# Changes to a minibinder against a phage head closure protein

The target was a phage head closure protein from Clostridium.

Target sequence: MNCRSYKHKVIIKRPNGVIKNEDGLPVPNYEEILTCRARISNTSGKEINFANGEGSVITTRFYIRYIRDLKLTNEDILIYNGNQFNIIYCSNIKEENKEYEIVGEYNG

Starting binder sequence: DENLEYLKELLPLIKKARKNAKYYFLAKNAFRYFYLREERLSPEARRFFRKVKREYRRLRRKYSSKRGRRELREVRNQ

Folding the sequences together gives this model.
């Protein structure tokens, strides 16, 4: 595995309750669970209609090395260059225990 | 019930976000937190969350339009 291909630092966080920010507004209390290096593949936005009324999704794909016992869920977020992405899903590519694919939706 | 207290604050935040796109992602993040946890809410919080879901749907409809998407892009570029 070529370490230079995983050159982008990402931070994965998990929510633990809700807190108020400096402006008194409710925000999830995200706590860091992992910092690692990722390979990034951009994808175009897709228009997807959900029962909850969401109309389109702009996604980015992140690839990280397999980590034993890592279980990411769609409750988790990914931080890259100060940008927050909601994790849509995380999959063990071909179940080969070599690489995870993390699909992130840009969220501010 | 702490979740109910926060949901009561989320409702006006969603309404504010409909008027000002700079609050959109804050409202979306807080809404998503409760949406993913809906089954774990108390009965009272879950009932209140129905109101929140209705207001959130209106928020999403506004920002799904061409004008709304443009407003969000301008917020993202700041």

All structures and shifts in binding described here were predicted by computation, not measured.

1. The first variant was E2D+E9Y, both in the binder's first helix. E2 had grazed target V18, while E9 formed a salt bridge with target K20 and lay against P26. Set against the starting design, its predicted binding was inferior. No reliable pose emerged, so losing the salt bridge was only a possible cause, and neither change could be blamed alone.

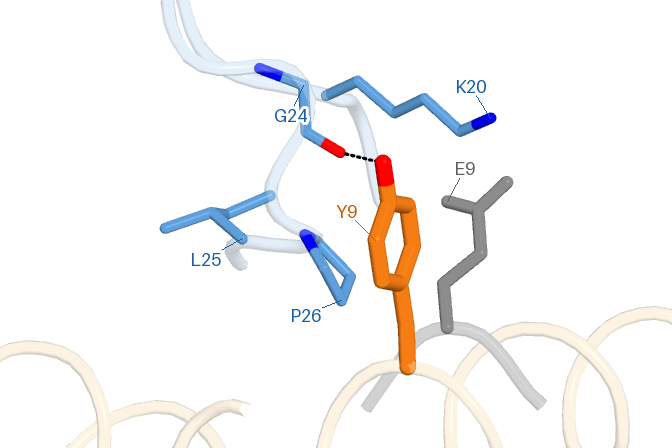
E9Y near target K20, G24, L25 and P26, with the old side chain gray, the new one orange and target residues blue. In every panel, a dashed line is a polar contact in that particular model; the description keeps to bonds found in a majority of the models.

2. A30V changed a helix 2 alanine that only just reached target P26 and P28. It greatly improved predicted affinity and became the running best. Valine packed against target P26, V27 and P28, probably filling space that a methyl group had left open. Binder Y6 replaced E9 on target P26, and binder N29 gained contact with P28.

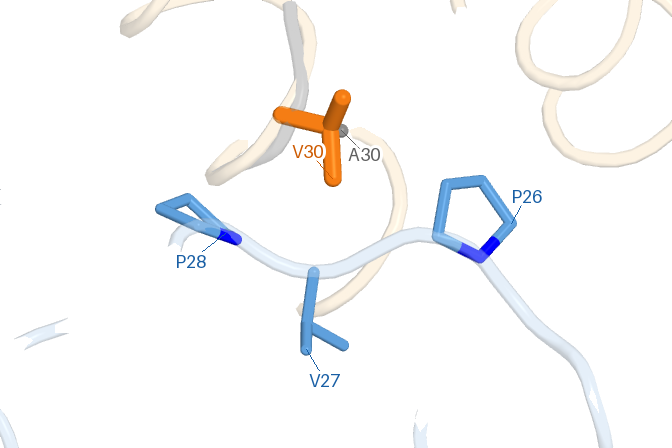
A30V beside target P26, V27 and P28.

3. E2I replaced the helix 1 glutamate that brushed target V18. Against the running best, this variant was modelled as a much weaker binder. Isoleucine found no lasting partner, and binder V30 lost its contact with target P26. These small differences did not explain so large a drop.

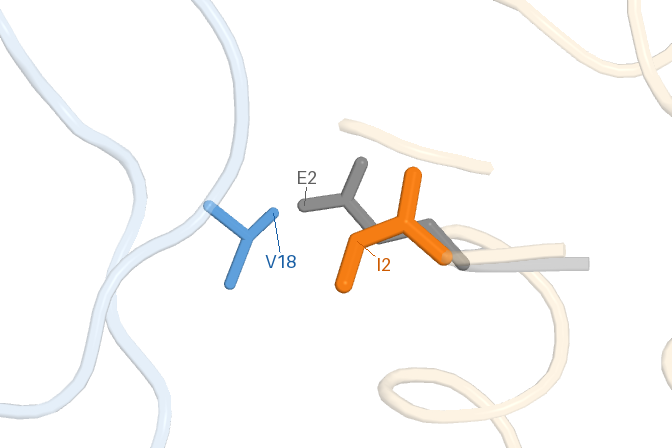
E2I near target V18.

4. Y33W enlarged a helix 2 tyrosine that rested on target P15, G17, V18 and P28 and hydrogen-bonded to the G17 backbone. Predicted engagement fell sharply. Tryptophan covered the same residues without the hydrogen bond, suggesting that the hydroxyl mattered more than extra ring surface. Binder Y6 also left target I19, and binder N29 lost a hydrogen bond to target Q84.

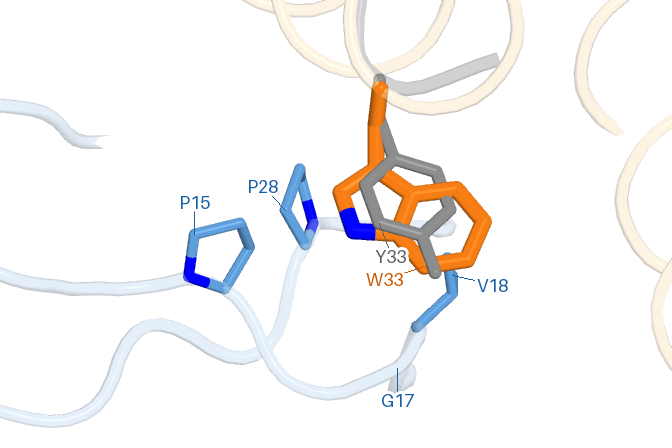
Y33W among target P15, G17, V18 and P28.

5. R32T shortened a helix 2 arginine that lay along target N86 and hydrogen-bonded to the backbones of N74 and I87. Computed binding was indistinguishable from that of the running best, which was retained. Threonine bonded to target N52 instead, perhaps offsetting the lost contacts.

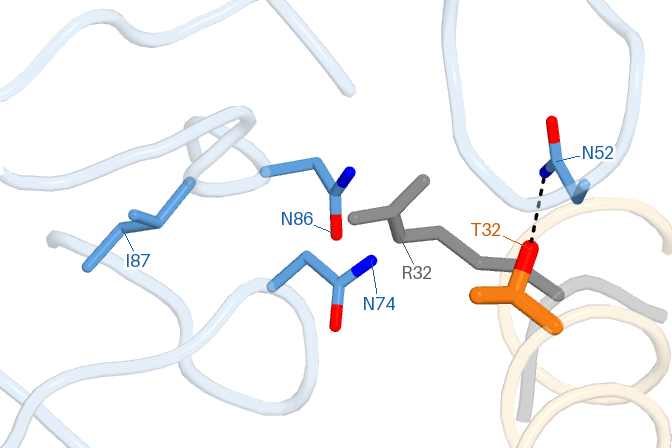
R32T with target N52, N74, N86 and I87.

6. L10M altered a helix 1 leucine with no consistent target contact. It left predicted affinity about as it was and was not kept. Methionine skimmed target P26, binder E9 replaced Y6 on that proline, and binder K16 reached target L25, apparently a rearrangement with little net gain.

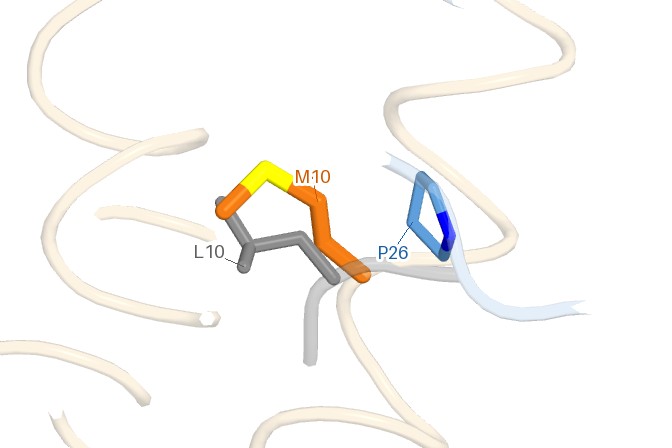
L10M near target P26.

7. R40M replaced a helix 2 arginine that formed a salt bridge with target E75. The variant was modelled as a roughly equivalent binder, so the running best stood. Methionine made no stable contact. The bridge may have been dispensable because binder R37 also paired with E75.

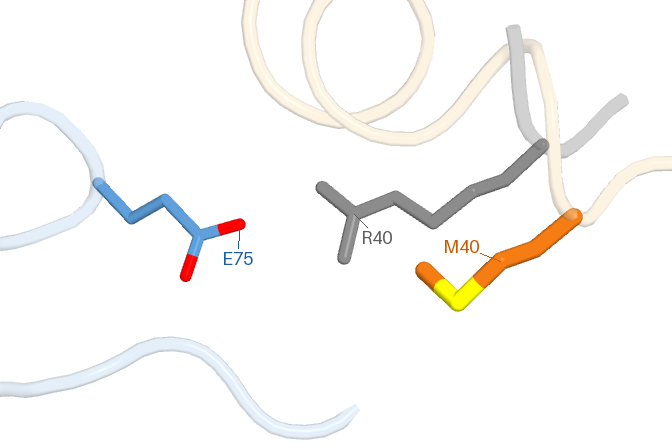
R40M near target E75.

8. R76K exchanged basic residues in a binder loop, where arginine leaned on target Y106. Predicted engagement held steady, and the change was not carried forward. Lysine also lay against Y106, plausibly because both side chains offer a long aliphatic stem. Binder V30 lost target P26 without evident cost.

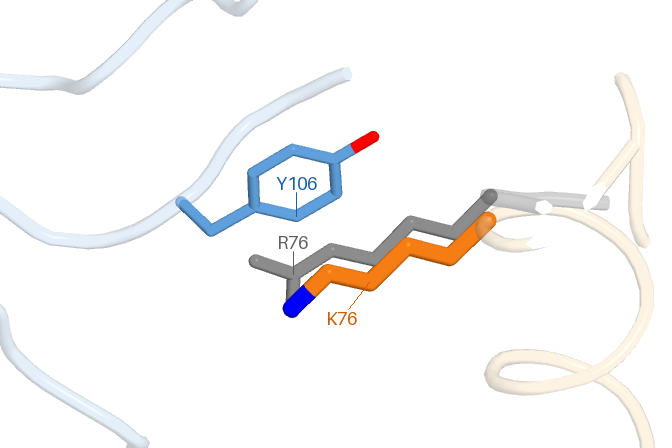
R76K beside target Y106.

9. Y6M+F34Y changed two binder residues that met target V18. Y6, in helix 1, bonded to its backbone and packed against target V18, I19, K20 and P26, while F34 touched V18 from helix 2. Predicted binding was superior, making this the running best. M6 held V18 and P26 without the hydrogen bond, Y34 stayed on V18, and binder V30 joined them there. A better fit around V18 may have outweighed the loss of binder N29's bond to target Q84 and Y33's contact with target P28, though neither change was tested alone.

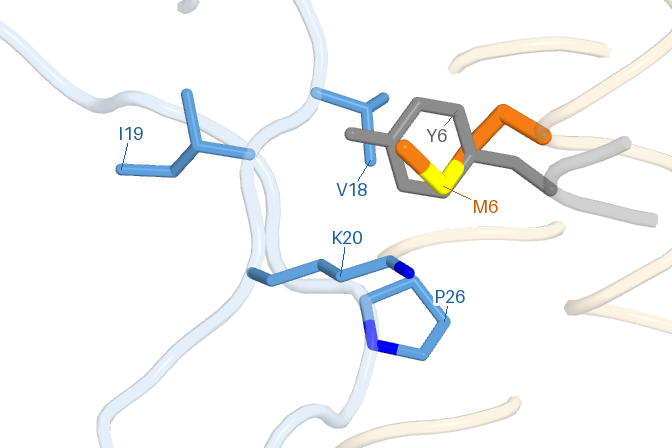
Y6M with target V18, I19, K20 and P26.

10. Y33K put lysine in place of the binder ring that covered target P15, G17 and V18 and bonded to the G17 backbone. It severely weakened predicted affinity. The variant could not be placed with confidence, but together with Y33W it suggested that this site needed tyrosine's particular combination of ring and hydroxyl.

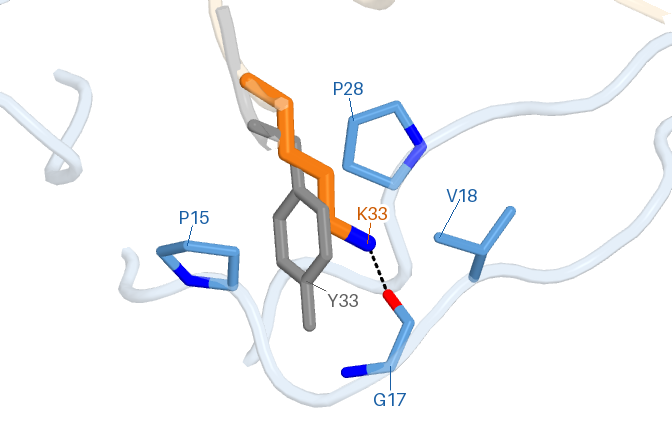
Y33K with target P15, G17, V18 and P28.

11. E9D shortened the helix 1 acid paired with target K20. This variant was predicted to bind about as well as the running best and was not adopted. Aspartate preserved the salt bridge, which probably accounted for the tolerance, and touched target P26. Further contacts, from binder M6 to target I19 and K20 and from binder R60 to target E54, brought no clear benefit.

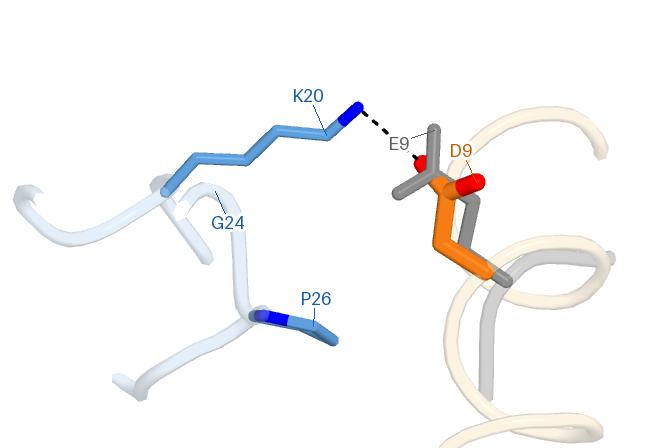
E9D near target K20, G24 and P26.

12. R69L replaced a helix 4 arginine that sat against target E54 and G55 and formed a salt bridge with E54. Modelled engagement remained about level, leaving the running best in place. Leucine had no persistent target contact, so the arginine's interactions seemed to contribute little.

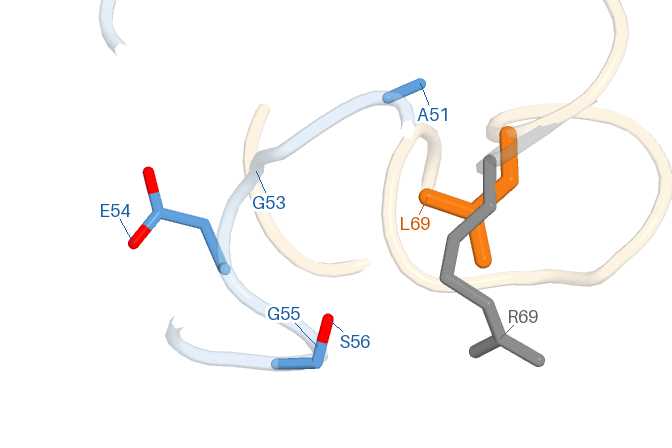
R69L near target A51, G53, E54, G55 and S56.

13. R69E reversed the charge of the same binder arginine opposite target E54. Predicted binding was indistinguishable from that of the running best, and arginine stayed. Glutamate settled on no target residue, perhaps having room to avoid the like charge.

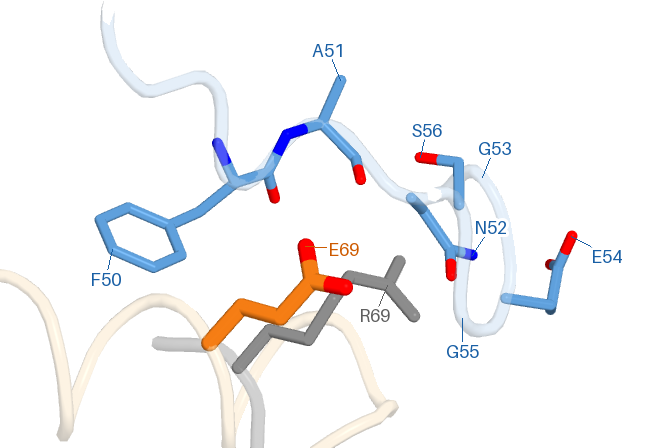
R69E near the target stretch from F50 to S56.

14. L13A+L26F shrank a helix 1 leucine resting on target P26 and enlarged a helix 2 leucine resting on target L25 and V27. The pair greatly weakened predicted affinity. Alanine still reached P26, but phenylalanine only grazed V27, and binder V30 lost target V18. Poorer nonpolar packing was the likely cause, though the two effects could not be separated.

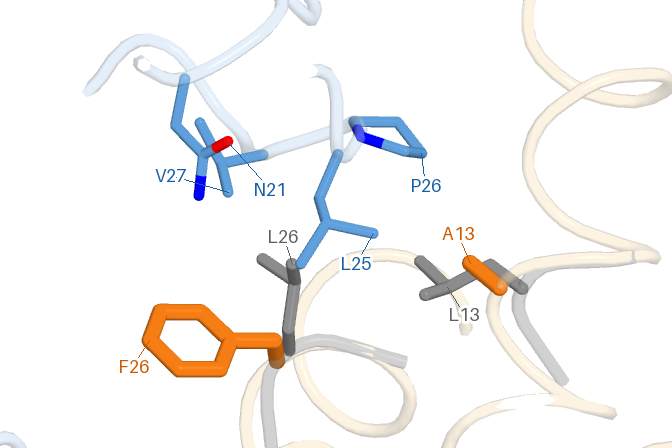
L13A+L26F with target N21, L25, P26 and V27.

15. N29D introduced a charge in helix 2, where asparagine touched target P28 and hydrogen-bonded to N107. The variant was modelled as a stronger binder and became the running best. Aspartate packed against target P28 and Y30 and hydrogen-bonded to target Y30 and Q84, while binder F25 lost target Y106. A carboxylate accepts hydrogen bonds at both oxygens, which probably suited the neighbouring hydroxyl and amide donors.

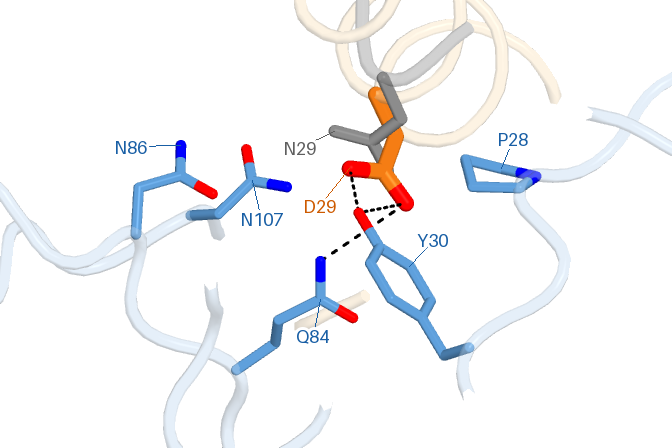
N29D among target P28, Y30, Q84, N86 and N107.

16. E9W+V30W placed tryptophans in helices 1 and 2. E9 had paired with target K20 and touched P26, while V30 nestled against target V18, P26, V27 and P28. Predicted engagement weakened. W9 kept only P26, whereas W30 retained valine's partners and bonded to the P26 backbone. The binder shifted, gaining polar contacts with target D23 and N107, but its M6, L13 and K28 lost their packing against target V18, P26 and N107, respectively. Added bulk, the missing K20 bridge or both could have been responsible.

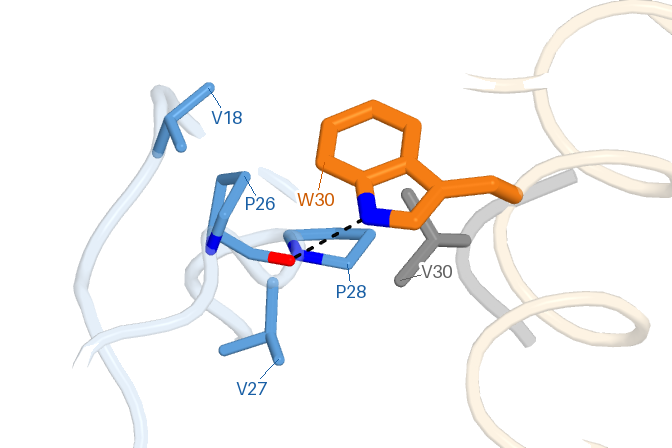
V30W against target V18, P26, V27 and P28.

The best design overall was variant 15, carrying Y6M+N29D+A30V+F34Y. Its interface was confidently modelled, and its predicted binding was far better than the starting design's.

Final binder sequence: DENLEMLKELLPLIKKARKNAKYYFLAKDVFRYYYLREERLSPEARRFFRKVKREYRRLRRKYSSKRGRRELREVRNQ

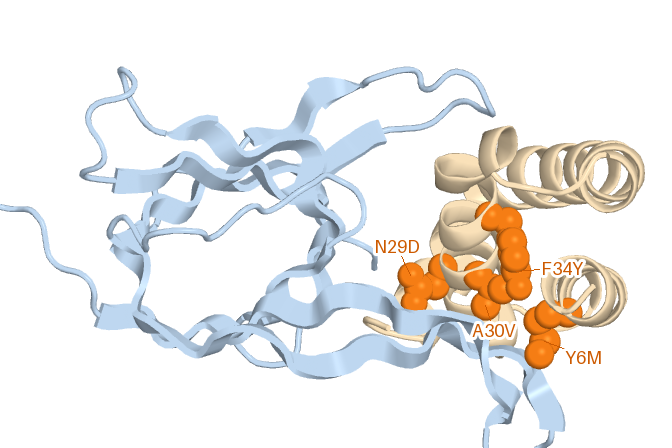
The final complex, with the target pale blue, the binder pale orange and side chains that differ from the start as orange spheres.

The predictions favored a close nonpolar fit over target V18 and L25 to P28, supported by well-placed hydrogen bonds. On the binder, the clearest preferences lay in helix 2: a compact valine at 30, tyrosine at 33 to reach the target G17 backbone, and aspartate at 29 facing target Y30 and Q84. Methionine at 6 with tyrosine at 34, and leucines at 13 and 26, were supported only as pairs. Either acid served at binder position 9 opposite target K20, while positions 10, 32, 40, 69 and 76 tolerated the changes tried without gain. The predictions argued against replacing binder Y33, putting isoleucine at 2, or combining L13A with L26F. Aromatics at 9 and tryptophan at 30 also looked unfavorable, although each was seen only alongside another change.